# Substitutions in an antibody against a helix-turn-helix protein

The target is a helix-turn-helix type 11 domain-containing protein from Lachnoanaerobaculum.

Target sequence: MDEKHKLCEKVRQQANIDSIRERTHLTAEDIAYLLSRSISVAYKILNDLNSDLEAEGYYTVRGRVPKKYFCDRFNIPYESVS

Starting antibody Fv, numbered sequentially along each chain: VH: EVKLQESGGGLVQPGGSLKLSCATSGFTFSKYVMYWVRQTPEKRLEWVAYITGYEDETYYPDTVKGRFTISRDNAKNTLYLQMSRLKSEDTAMYYCARGGKGAAMDYWGQGTTVTVSS VL: DIVLTQSPSSLSASLGDTITITCHASQNDERYFSWYQQKPGNIPKLLIYKASSLHTGVPSRFSGSGSGTGFTLTISSLQPEDIATYYCQQPHESSVTFGGGTKLEIK

Co-folded model of the target and the binder:
């Protein structure tokens, strides 16, 4: 991997985390990135979280989950992604 | 069994303030979305506020935004509504309610009456 | 913003009748649509959530349907205890709206 490829990868990783920090909700792509899991696993996690939220009276948006809720369930400090 | 009980209603003058409480039991209060809903003398139901289970997201209609504050104390299993700058239009029966499946209000309290009159 | 137009505002029917109450919503999301019953002198109680799912303990003569922006509550085989005002409700991510109510009387 040359220096140009390494730099592009670092810029992409920082852009991903910067985008996540600006939002209040996560997509399956965000979850896959944050947990280092496949997009297929991330969709299952997203669906399971939204199913739990629905049981607790939340209005859920298709394809998204509240970032604070995700952080609480996965023991991720919210400030690390806010 | 799920129980909700409001208190703190009463007669207040226009411009006054009042704090309502809703004591809860029979469920894990901290997990649930909670609502304040009022019923006017004309029998219309109006949403007043809701608060998410993780205590950091509150929502209000424009009619009360800036005057009412919903809060919760998860250690006491109690929901609150702080009302300020009350108007005659705020006269109603105030209910607390629990959010459930479909974001429906599956359990309601008995209500507490707020009357704003000179 | 969600606007719910509920009709009729009042309805008079006979025991054993089947009646319908409608709500027109400005947004289409049947996952989030509910109906409530308030008997005279009582608090509101949930009848139907997610447009068509019966809440626990609700008799099967109550049913809900809807898609798009049109939602219907149907009560078949009307009983004396069905005298009540009925409200539809639709939440949104940052707001909640109720219909104006339908007062049902049994003649």
């Amino acid at each position: 991997m040359d220096e140009k490829h390494k730099l592009c990868e670092k810029v992409r990783q920082q852009a991903n985390i910067d985008s996540i920090r600006e939002r209040t909700h996560l997509t399956a792509e965000d979850i896959a990135y944050l947990l280092s899991r496949s997009i297929s696993v991330a969709y299952k996690i997203l669906n399971d979280l939204n199913s739990d939220l629905e049981a607790e009276g939340y209005y859920t948006v298709r394809g998204r989950v509240p970032k604070k809720y995700f952080c609480d369930r996965f023991n991720i400090p919210y400030e690390s992604v806010s | 069994e799920v129980k909700l009980q409001e208190s703190g209603g009463g007669l207040v003058q226009p411009g006054g303030s009042l704090k309502l409480s809703c004591a809860t039991s029979g469920f894990t209060f901290s997990k649930y979305v909670m609502y304040w809903v009022r019923q006017t003398p004309e029998k219309r139901l109006e949403w007043v506020a809701y608060i998410t289970g993780y205590e950091d997201e509150t929502y209000y209609p424009d009619t009360v935004k800036g005057r009412f504050t919903i809060s919760r104390d998860n250690a006491k299993n109690t929901l609150y509504l702080q009302m300020s700058r009350l108007k005659s239009e705020d006269t109603a029966m105030y209910y607390c309610a629990r959010g459930g499946k479909g974001a429906a209000m599956d359990y309601w309290g008995q209500g507490t009456t707020v009357t704003v009159s000179s | 913003d969600i606007v719910l137009t509920q009709s009729p505002s009042s309805l008079s029917a006979s025991l054993g009748d089947t009646i319908t109450i409608t709500c027109h919503a400005s947004q289409n999301d049947e996952r989030y649509f509910s109906w409530y019953q308030q008997k005279p002198g009582n608090i509101p109680k949930l009848l139907i959530y997610k447009a068509s799912s019966l809440h626990t303990g609700v008799p099967s003569r109550f049913s809900g349907s809807g898609s798009g922006t049109g939602f219907t509550l149907t009560i078949s085989s009307l009983q004396p205890e069905d005298i009540a005002t009925y409200y539809c409700q639709q939440p949104h991510e940052s707001s909640v709206t109720f219909g104006g109510g339908t007062k049902l009387e049994i003649k």

Every structure and outcome here comes from computation, not from laboratory measurement.

## Heavy G99A + light R31K

Q: Is this mutant predicted to retain less affinity than the starting design?

A: Yes, it is predicted to retain less, and the starting design remains the current lead. Heavy Gly99 in CDR-H3 grazes target Glu56 and Gly57, where an added methyl may crowd. Light Arg31 in CDR-L1 lies near target Arg62, and lysine keeps that like charge. The mutant cannot be placed reliably, so the cause is unresolved.

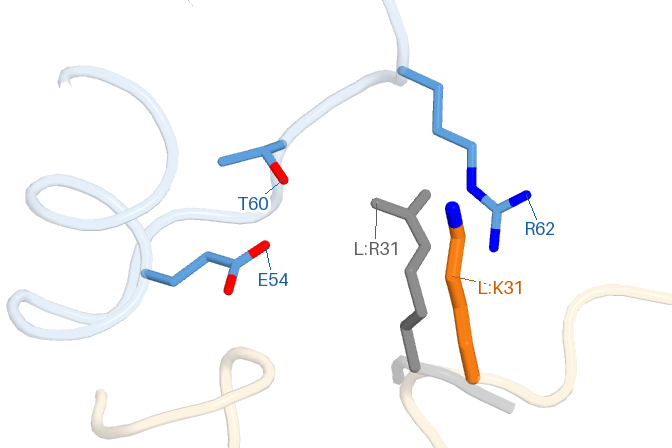
Light R31K laid onto the earlier pose near target Glu54, Thr60 and Arg62, with the old side chain gray, the new one orange and target residues blue. These views use one predicted model apiece and draw its polar contacts as dashes; the description keeps to bonds found in a majority of the models.

## Heavy Y54W + light R31Q + light Y32I

Q: Do these substitutions damage predicted binding?

A: They do; modelled binding suffers, and they are dropped. Heavy Tyr54 in CDR-H2 rests against target Tyr58, Lys68 and Tyr69. Light Tyr32 meets target Tyr59 and hydrogen-bonds to Thr60. Tryptophan adds bulk and isoleucine lacks a hydroxyl, but without a dependable structure no single substitution can be blamed.

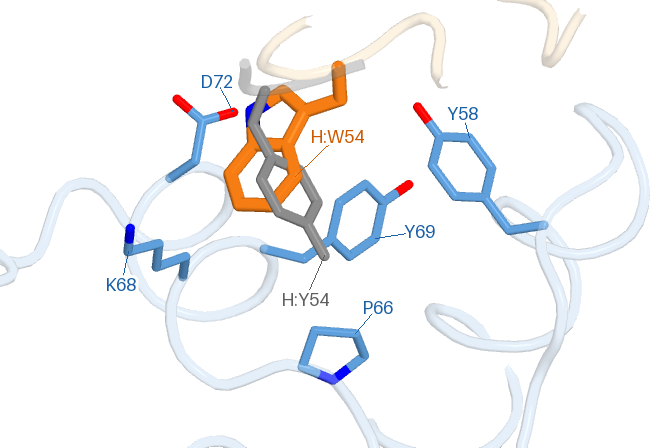
Heavy Y54W with target Tyr58, Lys68, Tyr69 and Asp72.

## Light K50E

Q: Is light K50E predicted to bind more strongly?

A: No, it is predicted to bind more weakly, so lysine stays. Light Lys50 in CDR-L2 forms a salt bridge with target Glu54. Reversing the charge probably turns attraction into repulsion, although the mutant's placement is uncertain.

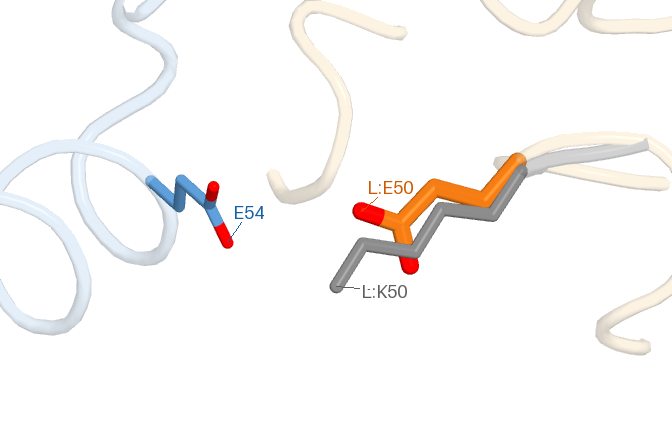
Light K50E laid onto the earlier pose beside target Glu54.

## Heavy Y54R

Q: Is heavy Y54R expected to retain less affinity than the current lead?

A: No, it is expected to hold more, and it becomes the current lead. Arginine gives up the tyrosine's packing and only brushes target Glu56, Tyr58, Tyr69 and Asp72, while neighboring heavy Glu55 gains packing and a hydrogen bond with target Tyr58. A positive charge plausibly suits the target's two nearby acidic residues.

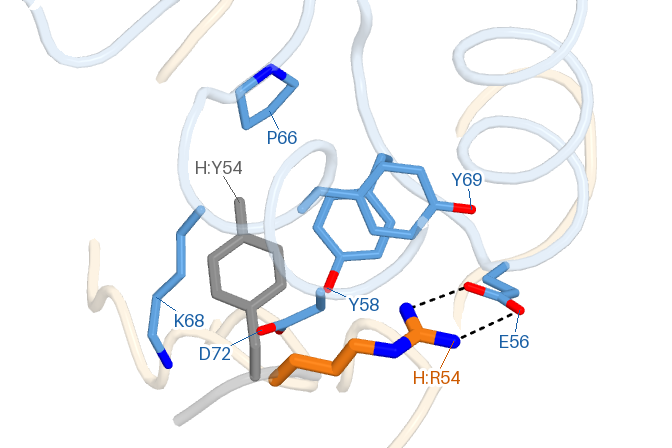
Heavy Y54R with target Glu56, Tyr58, Tyr69 and Asp72.

## Light D29L + light R31D

Q: Does this pair harm modelled binding?

A: It does; predicted binding suffers badly, and neither is kept. Light Asp29 skims target Tyr59, and light Arg31 sits near target Arg62. Aspartate at 31 might seem a better partner for that arginine, but no reliable complex emerges, and the old contacts do not explain the loss.

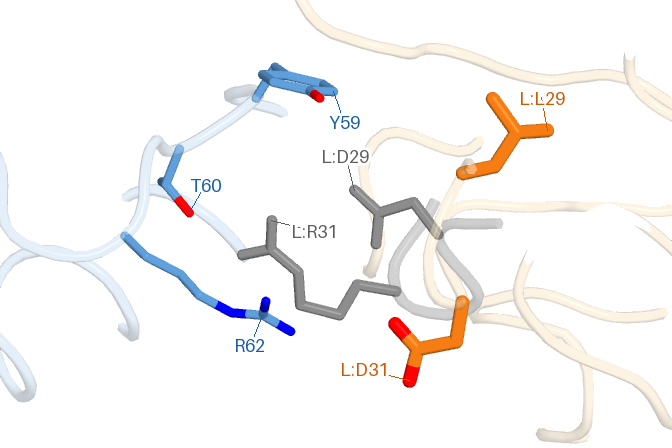
Light D29L + R31D laid onto the earlier pose near target Tyr59, Thr60 and Arg62.

## Heavy V33F + heavy E55F

Q: Is this mutant predicted to bind more tightly?

A: No, its predicted binding is far weaker, and it is discarded. Heavy Val33 in CDR-H1 makes a backbone-to-backbone hydrogen bond with target Glu56 and nestles against Gly57 and Tyr58. Heavy Glu55 hydrogen-bonds to that same tyrosine. A ring at 33 could push the backbones apart, but the mutant's arrangement is uncertain and neither substitution is tested alone.

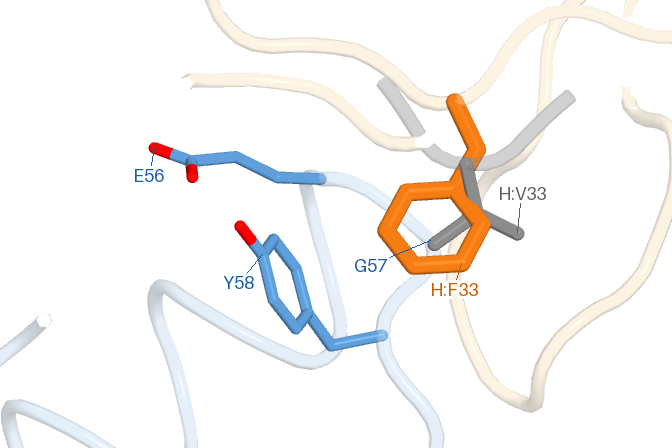
Heavy V33F with target Glu56, Gly57 and Tyr58.

## Light Y32P

Q: Does light Y32P retain less computed affinity than the current lead?

A: No, computed affinity is about the same, and the current lead keeps its tyrosine. Proline loses the hydrogen bonds to target Thr60 but still touches Tyr59, which light Arg31 now also meets. Those bonds may be dispensable, or the added packing may compensate.

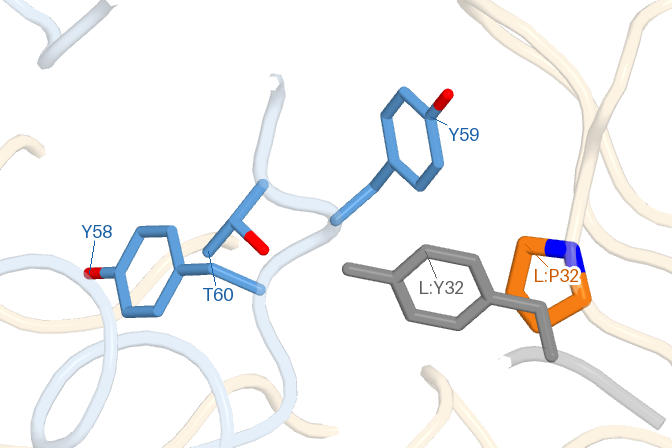
Light Y32P with target Tyr58, Tyr59 and Thr60.

## Light P91G + light H92S

Q: Do these CDR-L3 substitutions damage predicted binding?

A: They don't; predicted binding improves, and both join the current lead. Light Pro91 presses on target Tyr59, whereas glycine hardly reaches it, and light position 92 grazes it before and after. Heavy Tyr50 and Ala103 now pack against that ring. Smaller light residues may let it settle against the heavy chain, though their separate roles are unknown.

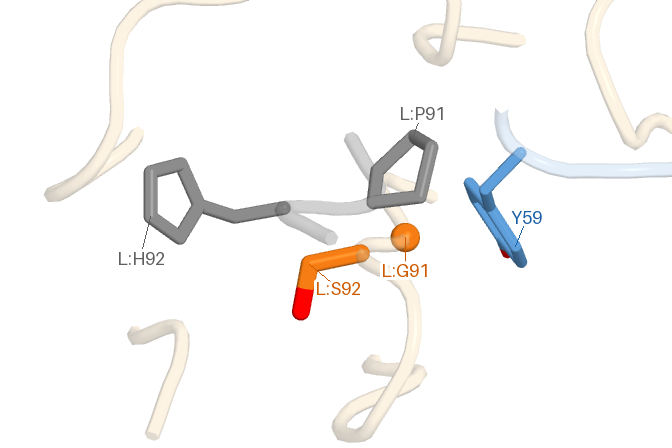
Light P91G + H92S with target Tyr59.

## Heavy T52Q

Q: Is heavy T52Q predicted to bind more strongly?

A: No, predicted binding is comparable, and the current lead is unchanged. Threonine and glutamine both lie against target Tyr58, suggesting that this CDR-H2 position accepts either polar side chain.

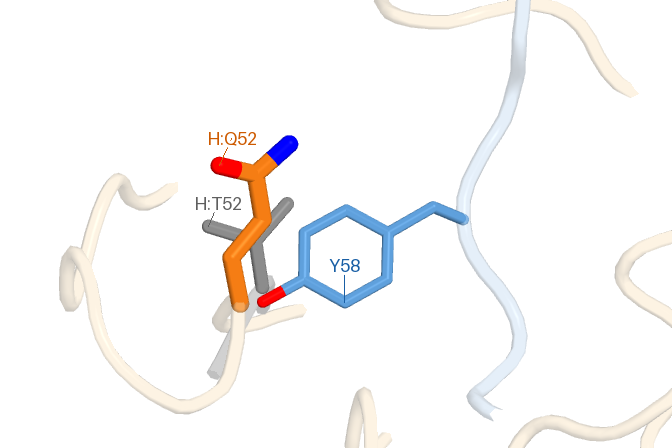
Heavy T52Q with target Tyr58.

## Heavy K101S + light R31M + light Y32L

Q: Is this mutant expected to retain less affinity than the current lead?

A: Yes, it is expected to retain far less and is set aside. Heavy Lys101 in CDR-H3 skims target Glu54 and Ala55, while serine makes a backbone hydrogen bond to that glutamate. Light Met31 removes the like charge near target Arg62 but finds no steady partner. Light Leu32 keeps target Tyr59 and loses the Thr60 bonds. Heavy Glu55 also stops packing against target Tyr58, so several causes are possible.

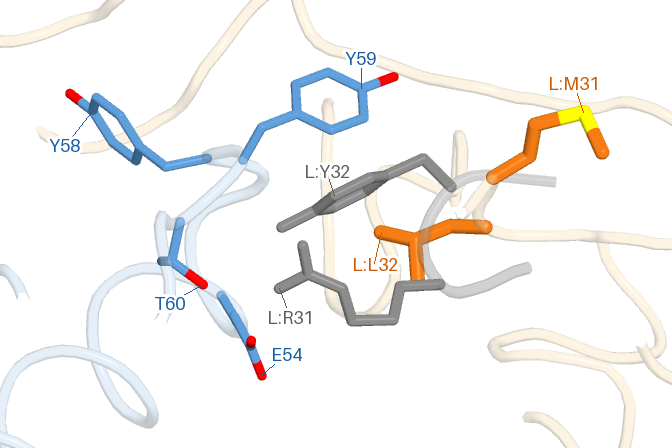
Light R31M + Y32L with target Glu54, Tyr58, Tyr59 and Thr60.

## Heavy T52Q + heavy E55W + light S94E

Q: Does this combination impair modelled binding?

A: It doesn't; modelled binding improves, and all three are carried forward. Heavy Glu55 touches target Tyr58 and Lys68. Tryptophan gives up the hydrogen bond to Tyr58 but also covers target Leu53, Pro66 and Tyr69, a largely nonpolar patch that plausibly suits a broad ring. Heavy Gln52 stays against target Tyr58, and light position 94 has no steady contact either way. Heavy Lys31 and Arg54 gain contacts with target Tyr58, as does heavy Lys101 with target Ala55. T52Q alone changes little, but the other two are never separated, so credit belongs to the set.

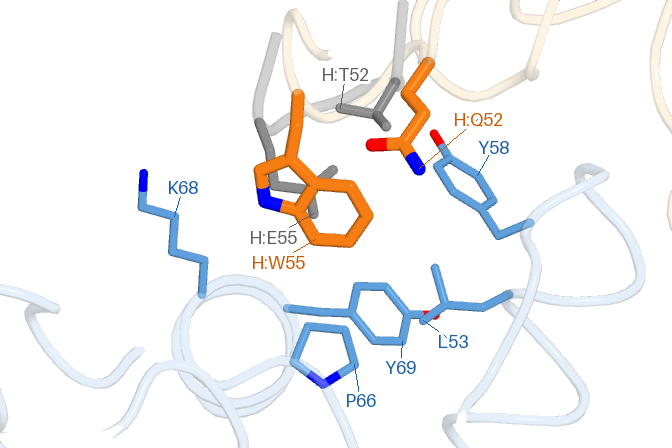
Heavy T52Q + E55W with target Leu53, Tyr58, Pro66, Lys68 and Tyr69.

## Heavy Y32E

Q: Is heavy Y32E predicted to strengthen binding?

A: No, predicted binding is far weaker, so tyrosine stays. Heavy Tyr32 in CDR-H1 lies against target Glu56, which glutamate scarcely touches. Heavy Lys31 also loses its packing there, and heavy Val33 loses its backbone bond to target Glu56 and its contact with Gly57. Repulsion between the two acids, along with the missing ring, probably dislodges this stretch of the loop.

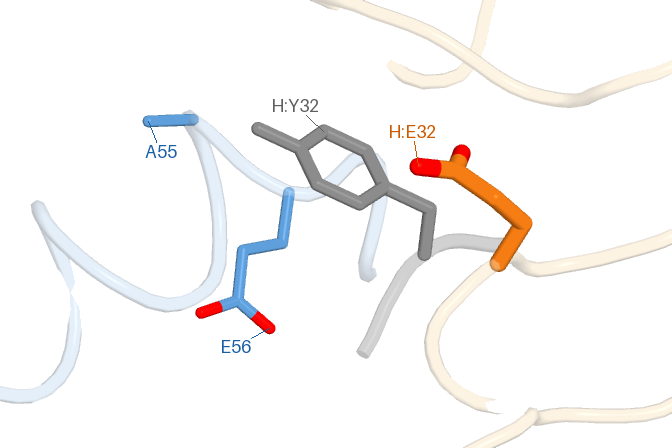
Heavy Y32E with target Ala55 and Glu56.

## Heavy G102A + light Y32L

Q: Does this mutant retain less predicted affinity than the current lead?

A: Yes, predicted affinity falls sharply, and both are dropped. Heavy position 102 in CDR-H3 grazes target Glu54 as either residue. Light Leu32 again keeps target Tyr59 without the Thr60 bonds. Heavy Gly100 gains a backbone bond to target Gly57, but heavy Lys101 leaves target Ala55 and light Arg31 leaves target Arg62, suggesting that both loops shift.

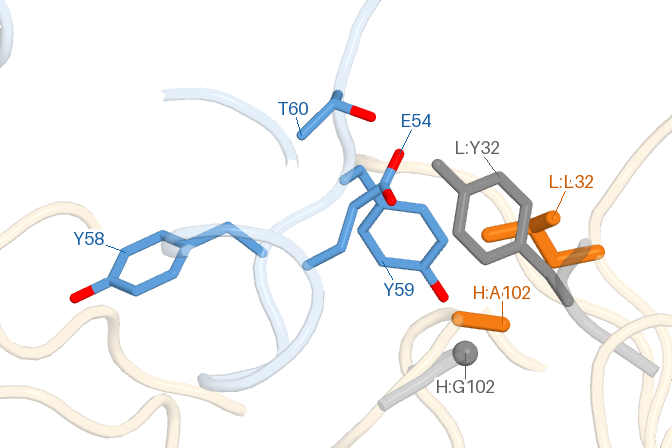
Heavy G102A + light Y32L with target Glu54, Tyr58, Tyr59 and Thr60.

## Heavy G102A

Q: Does heavy G102A alone damage computed binding?

A: It does; computed binding suffers, and glycine stays. Alanine still only brushes target Glu54, and heavy Gly100 again bonds to target Gly57. However, light Lys50 loses its salt bridge, and heavy Lys101 and light Arg31 lose their packing. The methyl may reshape CDR-H3. The steeper fall with light Y32L suggests that leucine adds harm, which the lost bonds to target Thr60 cannot fully explain, since proline loses them too.

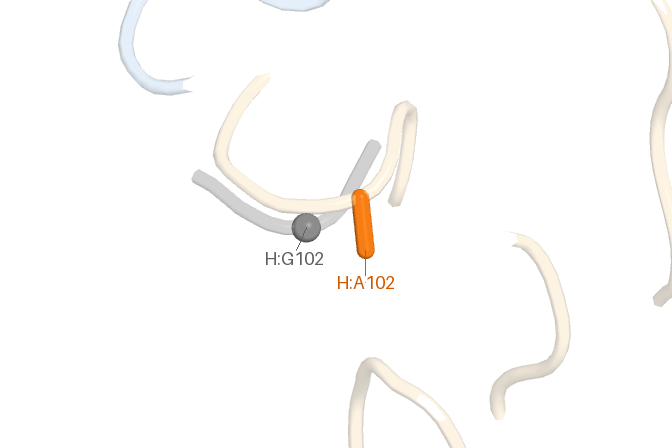
Heavy G102A, with no target residue close enough to be drawn.

## Heavy Y32F + heavy G53E + light Y32W

Q: Is this mutant predicted to bind more strongly?

A: No, it is predicted to bind more weakly, and the current lead stands. Heavy Phe32 keeps the packing with target Glu56, and heavy Glu53 keeps the backbone bond to target Tyr58, although heavy Lys31 loses its own. Light Trp32 spreads over target Glu54, Tyr59 and Thr60 without tyrosine's hydrogen bonds. The loss cannot be assigned to one substitution.

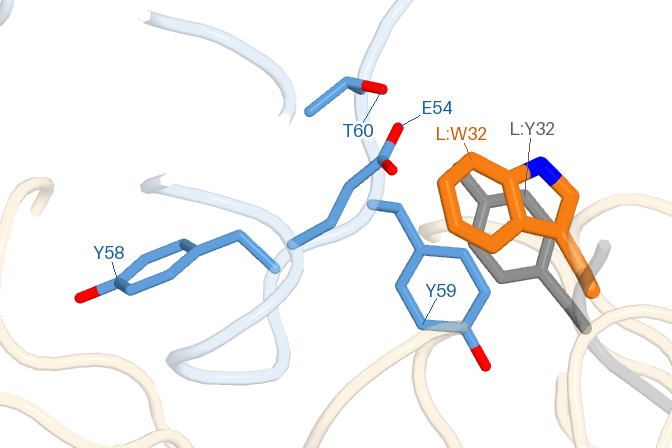
Light Y32W with target Glu54, Tyr58, Tyr59 and Thr60.

## Heavy T52Q + Y54R + E55W and light P91G + H92S + S94E

The best design carries these six substitutions and is predicted to bind far better than the start, with moderate confidence in its modelled interface.

Final sequence: VH: EVKLQESGGGLVQPGGSLKLSCATSGFTFSKYVMYWVRQTPEKRLEWVAYIQGRWDETYYPDTVKGRFTISRDNAKNTLYLQMSRLKSEDTAMYYCARGGKGAAMDYWGQGTTVTVSS VL: DIVLTQSPSSLSASLGDTITITCHASQNDERYFSWYQQKPGNIPKLLIYKASSLHTGVPSRFSGSGSGTGFTLTISSLQPEDIATYYCQQGSEESVTFGGGTKLEIK

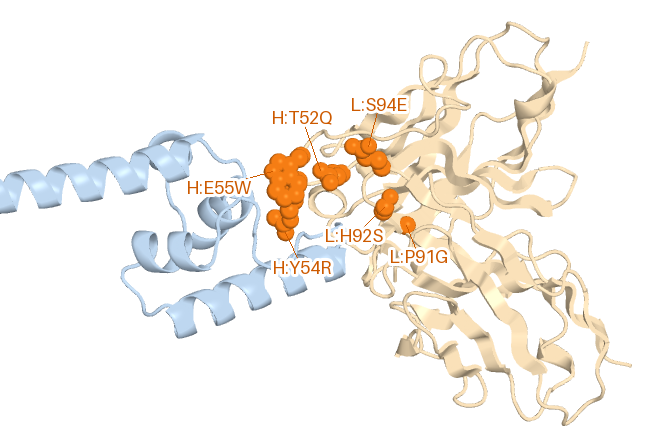
The whole final complex, with the target pale blue, the binder pale orange and side chains that differ from the start as orange spheres.

## What this target wants from a binder

The predictions favor a binder that surrounds target Tyr58 and Tyr59. Heavy Tyr32 and Val33 hold the stretch from target Glu56 to Tyr58 with an aromatic ring, a compact side chain and a backbone hydrogen bond. Arginine is favored at heavy 54, where the final model shows salt bridges to target Glu56 and Asp72. Tryptophan at heavy 55, favored as part of a set, covers the patch around target Leu53, Pro66 and Tyr69.

On the light chain, the predictions favor a positive residue at 50 opposite target Glu54, and small residues together at 91 and 92 beside target Tyr59. Light 32 accepts tyrosine or proline against that same ring.

They disfavor glutamate at heavy 32 or light 50, alanine in place of heavy Gly102, and probably leucine at light 32. Bulk at heavy 33 and replacement of light Arg31 also call for caution, although both appear only in combinations.